# Editing a Minibinder Against GTP Pyrophosphokinase

The target is a bacterial GTP pyrophosphokinase.

Target sequence: MDNHLLSHAIAIATESHKGQKDKYGQEYLHHPIRVMNMGRNLKERIVGILHDVVEDTEWTFEDLEKEGFSAEIIEAVRCITKTSDEEDYEEYVERCASNPIAVAVKIHDLTDNMDVRRMPCIGEKEVTRLRKYLKAYHRLMPLYMNH

Starting binder sequence: MSPAEEIGQQAQEMLRSVMDDRGGGIEQIYDEALLFVSAILARKAEAEGDPEEEHEQLRLARDALRRLREFQAAR

Predicted starting complex, target first:
Amino acid sequence: MDNHLLSHAIAIATESHKGQKDKYGQEYLHHPIRVMNMGRNLKERIVGILHDVVEDTEWTFEDLEKEGFSAEIIEAVRCITKTSDEEDYEEYVERCASNPIAVAVKIHDLTDNMDVRRMPCIGEKEVTRLRKYLKAYHRLMPLYMNH
Amino acid sequence: MSPAEEIGQQAQEMLRSVMDDRGGGIEQIYDEALLFVSAILARKAEAEGDPEEEHEQLRLARDALRRLREFQAAR
């Protein structure tokens, strides 16, 4: 695995998220870029920039395989990708816990999603979401710190 | 002023401080989120007459606030 794959992953994320907005009206691509930039190594950076590509776009894991990403990278992306909106969140967090790259990227994802500086107000919906995120963070952080 | 009202005001003062900052690391972002959530829940528990929950949320908020103040003092 090398740095041209990171450039390729960035290009894929840029094209696949084109036109998507976050819940505050900003370009969605800013989120996976911030998650990538928290990556402690090349694998975490690649999985970070790709982590929502399958979940939020028409891209598939087969598409990523055809683009030359390793089985290790694809498995980490699979671990961090929710199977549906109905998937039990605690089961999803445990799947992330099973893969060291997914642990790291999920901690970076949670960090980005918990950043109160980017929340215009914190009402009941935000509190409910943040409680869920804080619980997941607490579950995963010991694993993150050991890697 | 009640303890839940006091921690709520301290959380708002901390928010104003962190909005002027370019941000902290992973642990500081966690503590900021914890502070605001716990402060809100402490006020809710006070209003609902749930002193056991209020006490726990006050504890969480105060611990997060202490750690954030220590971080600010060290930079």

Every structure and every change in binding described here is computed, not measured.

## Variant 1: Ala33→Leu

Ala33, in the binder's second helix, rests against target Met114. The predicted effect of Ala33→Leu on target engagement is a large reduction, and the binder can no longer be placed reliably. The site probably has room for a methyl group but not for leucine. The starting design remains the incumbent, the best design so far.

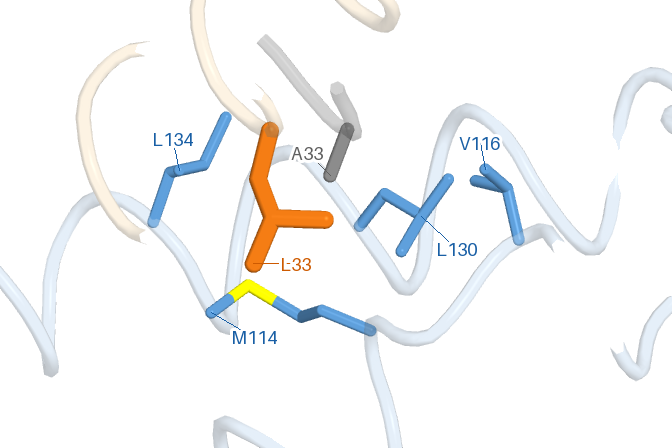
Ala33→Leu, with the old side chain in gray, the new one in orange, and target Met114, Val116, Leu130 and Leu134 in blue. Each close-up shows one of several predicted models, with close polar atoms joined by dashes; the text counts only contacts that most of the models share.

## Variant 2: Glu53→Thr

Glu53, in the binder's third helix, only grazes target Arg131. The computed verdict on Glu53→Thr is neutral, and the incumbent stays. Threonine makes no persistent contact with the target, which suggests that the glutamate contributes little in this design.

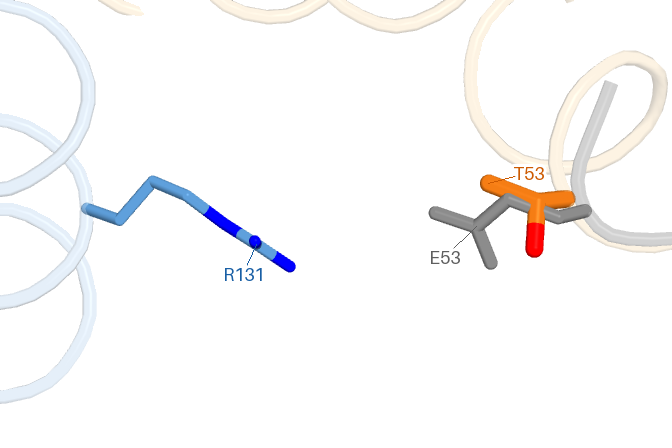
Glu53→Thr beside target Arg131.

## Variant 3: Ala33→Val and Ile40→Val

Two edits in the binder's second helix enlarge Ala33, which meets target Met114, and shorten Ile40, which lies against target Ile122 and Val127. Predicted affinity falls steeply, with no dependable bound arrangement, and neither edit is kept. Crowding at position 33 would agree with variant 1, but lost packing at position 40 could also contribute.

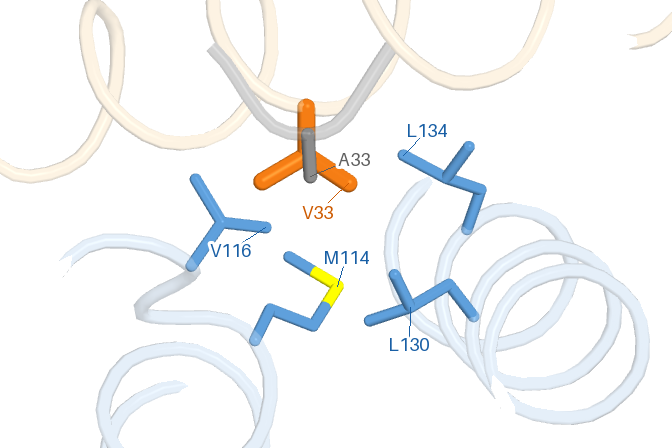
Ala33→Val among target Met114, Val116, Leu130 and Leu134.

## Variant 4: Glu32→Lys

Binder Glu32, in the second helix, forms a salt bridge with target Arg117 but also sits near the like charge of target Asp115. According to the structural model, Glu32→Lys greatly decreases binding, and the incumbent stands. No convincing complex forms. Reversing the charge should ease the conflict with the aspartate, but it probably turns attraction to the arginine into repulsion.

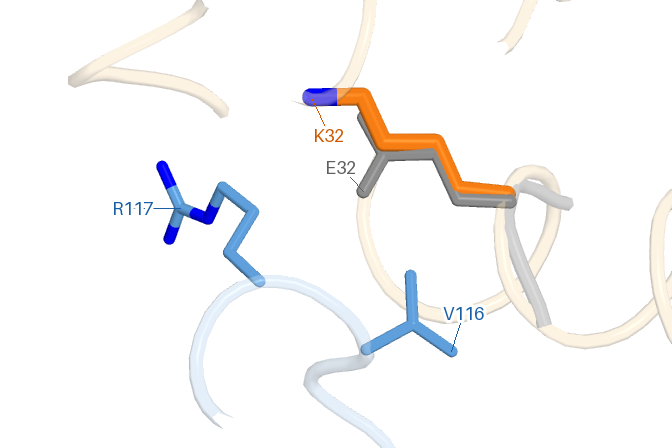
Glu32→Lys near target Val116 and Arg117.

## Variant 5: Gly24→Leu and Leu34→Gln

Gly24 lies in a binder loop and has no lasting target contact, while Leu34, in the second helix, leans on target Leu134. The variant carrying Gly24→Leu and Leu34→Gln shows improved predicted binding and becomes the incumbent.

Leu24 now reaches target Arg117, and Gln34 keeps the contact with target Leu134. The backbone of binder Asp21 also gains a hydrogen bond to that arginine. Replacing a flexible glycine may settle the loop against it, although neither edit is tested alone, so the credit belongs to the pair.

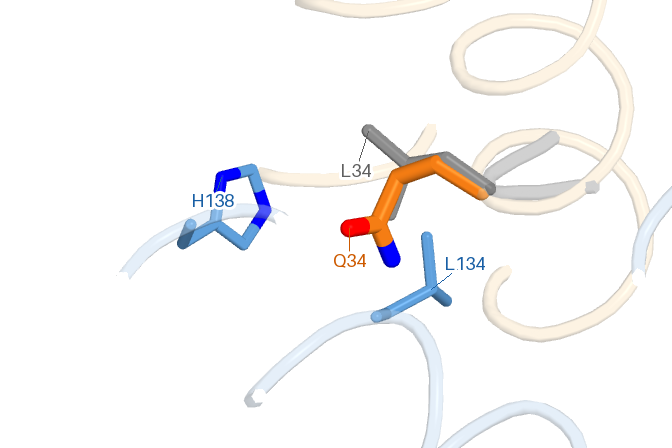
Leu34→Gln beside target Leu134 and His138.

## Variant 6: Ala33→Met

This edit puts a long, flexible side chain in place of binder Ala33, next to target Met114. In terms of predicted binding, Ala33→Met makes the binder far inferior to the incumbent, and it is dropped. The model finds no trustworthy placement. Since unbranched methionine fares as leucine does, volume seems to matter more here than shape.

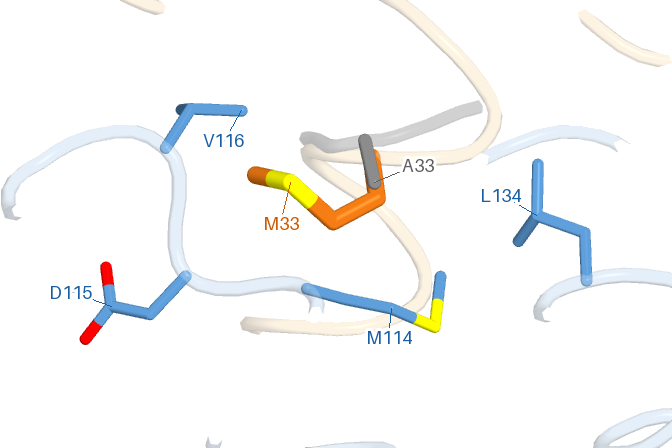
Ala33→Met among target Met114, Asp115, Val116 and Leu134.

## Variant 7: Glu53→Asp

In the present incumbent, binder Glu53 forms a salt bridge with target Arg131. Glu53→Asp keeps the charge but removes one methylene group. Its modelled effect on target engagement is a severe reduction, leaving the binding mode uncertain, and the glutamate stays. Aspartate may be too short for the bridge, and it is a poorer helix former. Threonine is tolerated here in the starting design, however, so the contacts do not fully explain so large a loss.

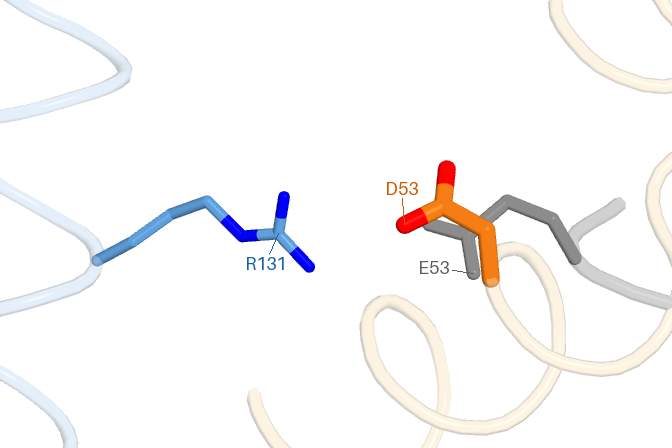
Glu53→Asp near target Arg131, with the variant laid onto the earlier design's pose.

## Variant 8: Ile26→Leu and Val37→Arg

In the binder's second helix, Ile26 nestles among target Ile107, Thr111, Tyr137 and Tyr144, and Val37 meets target Leu130 and Leu134. The computed verdict on Ile26→Leu with Val37→Arg is a heavy loss, without a credible docked structure, and both are discarded. Burying a long, charged arginine against two leucines is a plausible cause, though the altered branching at position 26 may also fit poorly.

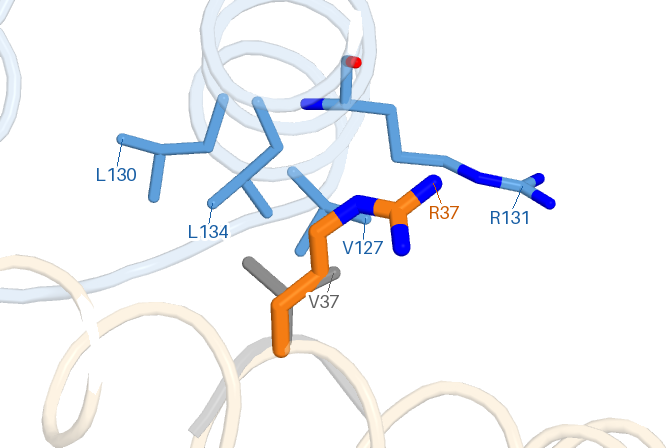
Val37→Arg superimposed on the earlier design's pose, with target Val127, Leu130, Arg131 and Leu134.

## Variant 9: Ile26→Asn and Glu27→Tyr

Binder Ile26 gives way to a polar amide at its contact with target Ile107, Thr111, Tyr137 and Tyr144. Its neighbor Glu27, which just brushes target Tyr137 and Met141, becomes aromatic. Expected affinity is sharply down, and the incumbent holds. The complex cannot be modelled with confidence. Asparagine probably suits this largely nonpolar patch badly, but the tyrosine's share cannot be separated out.

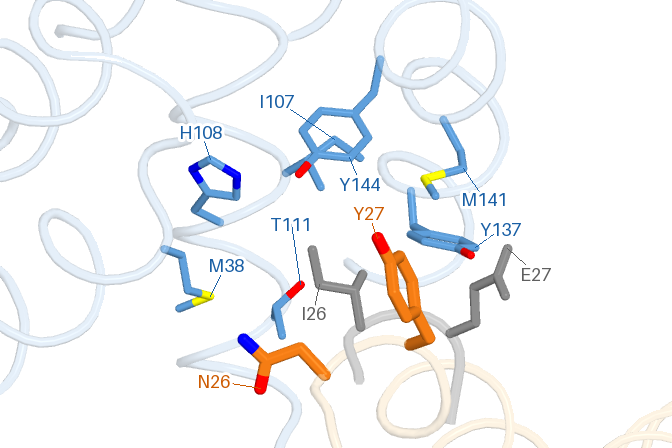
Ile26→Asn and Glu27→Tyr overlaid on the earlier design's pose, with target residues including Ile107, Thr111, Tyr137, Met141 and Tyr144.

## Variant 10: Glu27→Leu and Glu53→Asp

Binder Glu27 lies at the fringe of target Tyr137 and Met141, and binder Glu53 pairs with target Arg131. According to the structural model, Glu27→Leu and Glu53→Asp together strongly decrease binding, so neither is retained. No reliable complex emerges. Glu53→Asp alone gives a large loss in variant 7, so this result says little about leucine at position 27.

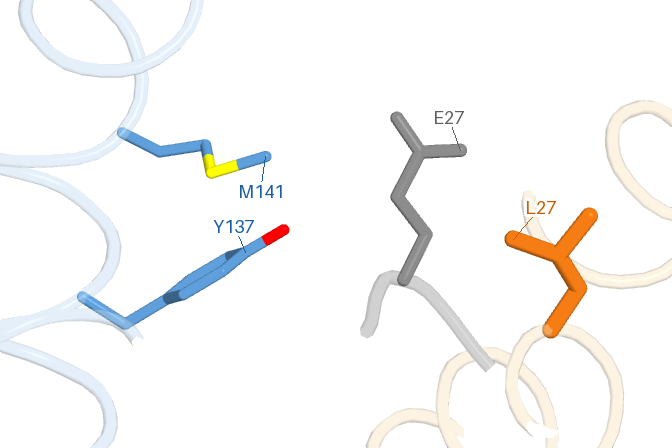
Glu27→Leu placed on the earlier design's pose, beside target Tyr137 and Met141.

## Variant 11: Val37→Trp

Binder Val37 sits against target Leu130 and Leu134. The Val37→Trp variant shows much weaker predicted binding and is set aside.

Tryptophan contacts target Val127, Arg131 and Leu134, and the backbone of binder Val18 gains a hydrogen bond to target Arg117. However, binder Gln34, Ile40 and Leu41 lose their respective contacts with target Leu134, Ile122 and Val127. The bulky ring appears to act as a wedge, making its own contacts at its neighbors' expense.

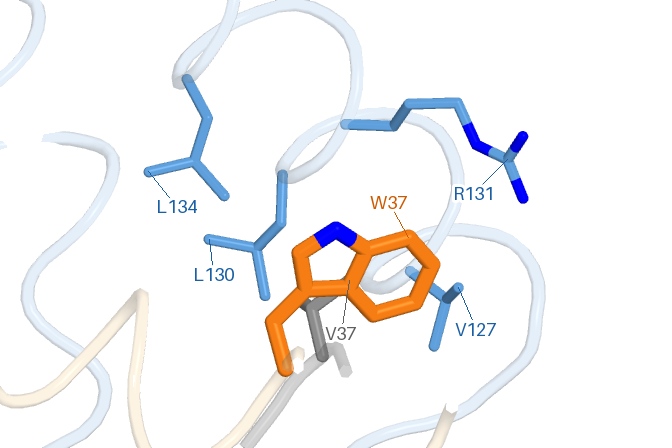
Val37→Trp among target Val127, Leu130, Arg131 and Leu134.

## Variant 12: Phe36→Met

Phe36, in the binder's second helix, presses on target Ile122. In terms of binding the target, Phe36→Met is predicted to make the binder far superior to the incumbent, which it replaces. Methionine touches the same isoleucine, so a change of partners does not explain the gain. A slimmer, more flexible hydrophobic chain may follow this surface better than a rigid ring.

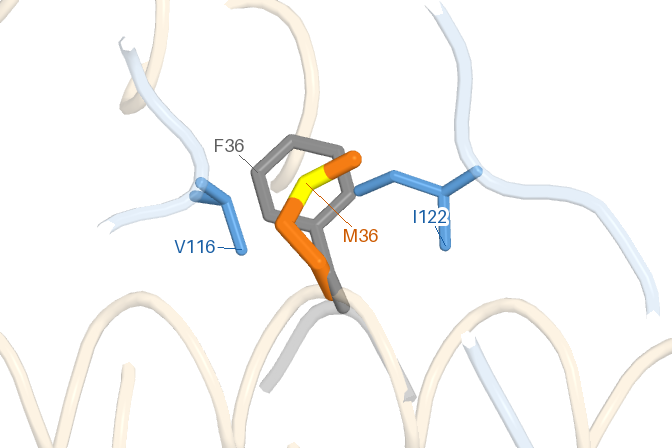
Phe36→Met beside target Val116 and Ile122.

## Variant 13: Ala33→Val

With Met36 in place, binder Ala33 makes only glancing contact with target Met114, Val116 and Leu134. The predicted effect of Ala33→Val on target engagement is a large reduction, and alanine is retained.

Valine packs against target Met114, Leu130 and Leu134. The backbone of binder Ile26 gains a hydrogen bond to target Tyr137, and binder Met36 reaches target Val116. In exchange, binder Leu15 leaves target Arg117, binder Ile29 leaves target Asp115, and binder Tyr30 loses its hydrogen bond to target His138. Even two extra carbons seem enough to shift the binder's seating.

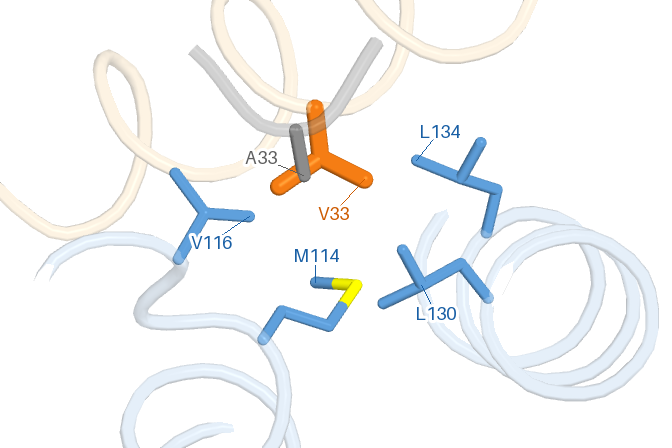
Ala33→Val surrounded by target Met114, Val116, Leu130 and Leu134.

## Variant 14: Tyr30→Asn and Gln57→Tyr

Binder Tyr30, in the second helix, lies against target Leu134, Tyr137 and His138 and hydrogen-bonds to the histidine. Binder Gln57, in the third helix, skims target Arg131. The computed verdict on Tyr30→Asn with Gln57→Tyr is a large loss, with no well-defined complex, and the incumbent stays. Asparagine may weaken the helix or its packing, or the new tyrosine may crowd the arginine; this pair cannot distinguish the two.

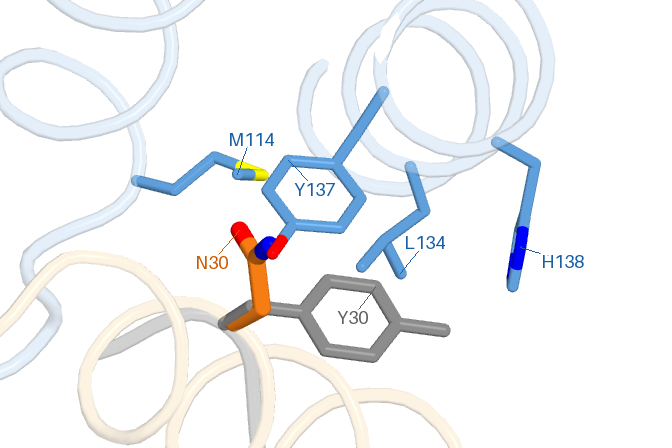
Tyr30→Asn laid onto the earlier design's pose, with target Met114, Leu134, Tyr137 and His138.

## Variant 15: Glu32→Leu

Binder Glu32 lies along target Arg117 and forms a salt bridge with it, while remaining close to the negative charge of target Asp115. With Glu32→Leu, predicted affinity goes up, and this variant becomes the incumbent.

Leucine packs against target Val116 and Arg117. Nonpolar contact and relief from the aspartate's repulsion apparently outweigh the lost salt bridge. This also suggests that lysine's difficulty in variant 4 is its positive charge, more than the missing bridge.

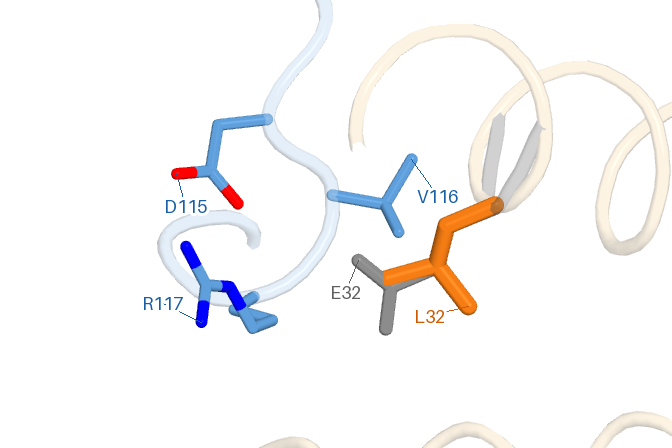
Glu32→Leu beside target Asp115, Val116 and Arg117.

## Variant 16: Tyr30→Ser

Binder Tyr30 now contacts target Met114, Leu134, Tyr137 and His138, still with a hydrogen bond to the histidine. According to the structural model, Tyr30→Ser leaves binding about the same, and the edit is not adopted. Serine touches target Tyr137 and hydrogen-bonds to it, perhaps offsetting the lost packing. Removal of the ring alone is therefore unlikely to explain variant 14.

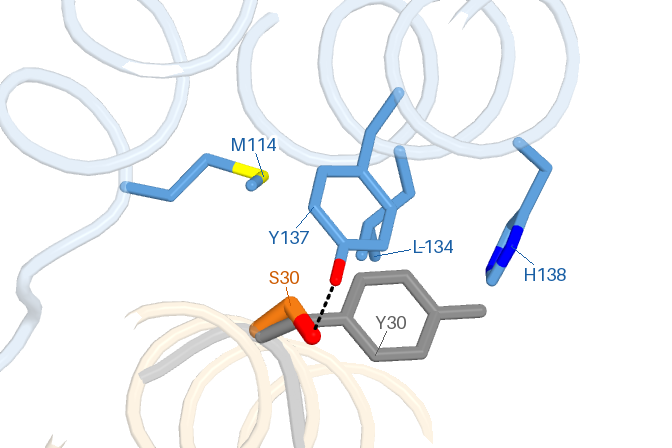
Tyr30→Ser with target Met114, Leu134, Tyr137 and His138.

## Variant 17: Tyr30→Leu

Here an aliphatic side chain replaces the same binder tyrosine, between target Met114, Leu134, Tyr137 and His138. The Tyr30→Leu variant shows essentially unchanged predicted binding, so tyrosine stays. Leucine loses the histidine but keeps the other partners, which implies that the hydrogen bond is dispensable.

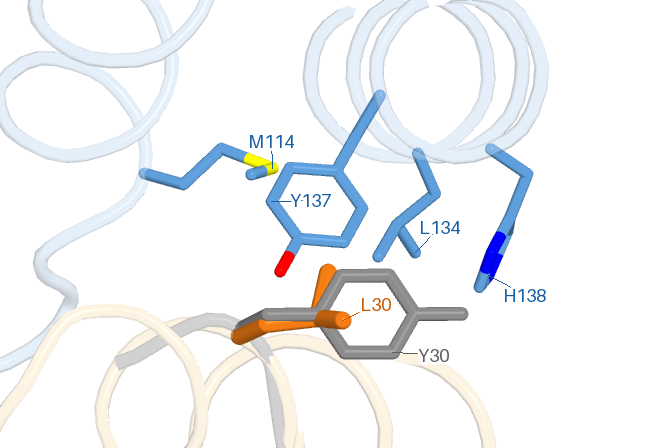
Tyr30→Leu among target Met114, Leu134, Tyr137 and His138.

## Variant 18: Glu27→Arg

Binder Glu27 makes only faint contact with target Tyr137 and Met141. In terms of modelled binding, Glu27→Arg puts the binder on par with the incumbent, which is retained. Arginine merely grazes target Tyr137, so the position is probably too peripheral for its charge to matter.

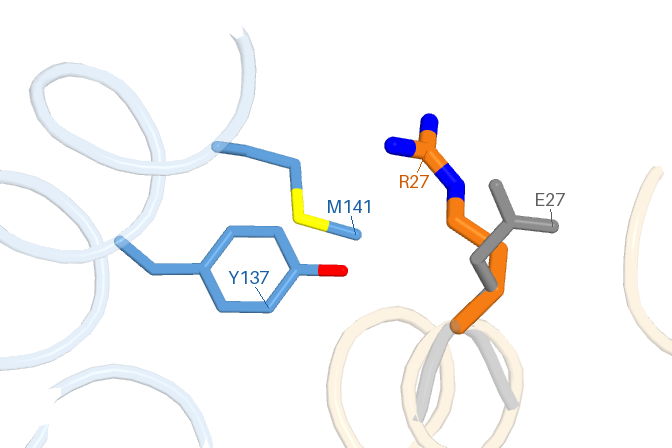
Glu27→Arg near target Tyr137 and Met141.

## The resulting design

The best design is variant 15, which carries Gly24→Leu, Glu32→Leu, Leu34→Gln and Phe36→Met. Its predicted binding is far better than that of the start, and its interface is modelled with confidence.

Final binder sequence: MSPAEEIGQQAQEMLRSVMDDRGLGIEQIYDLAQLMVSAILARKAEAEGDPEEEHEQLRLARDALRRLREFQAAR

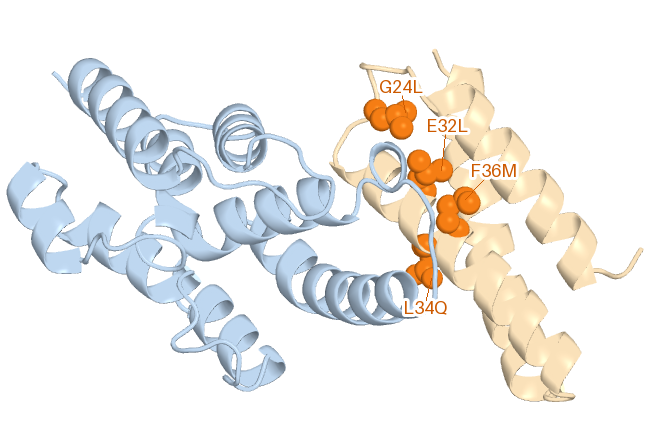
The whole final complex, with the target in pale blue, the binder in pale orange and the side chains that differ from the start as orange spheres.

## What this target wants from a binder

The predictions favor a closely fitted, mostly hydrophobic face on the binder's second helix. At one end, binder Ile26 sits among target Ile107, Thr111, Tyr137 and Tyr144, with binder Ile29 alongside. At the other, binder Val37, Ile40 and Leu41 cover target Ile122, Val127, Leu130 and Arg131. Between them, binder position 33 does best with a small alanine, and position 36 with flexible methionine in preference to phenylalanine.

Around target Arg117, the predictions favor nonpolar packing from binder Leu15, Met19 and Leu32, with backbone hydrogen bonds from binder Val18 and Asp21. Binder Leu24 and Gln34 are supported only as a pair, and Leu24 is not among the final contacts. Binder position 30 accepts tyrosine, leucine or serine, and position 27 accepts either charge.

The predictions disfavor anything larger than alanine at binder position 33, a bulky ring at 37, a positive charge at 32 and aspartate at 53. Arginine at 37 and replacements for Ile26 or Ile40 also warrant caution, although their predicted losses come only from paired edits.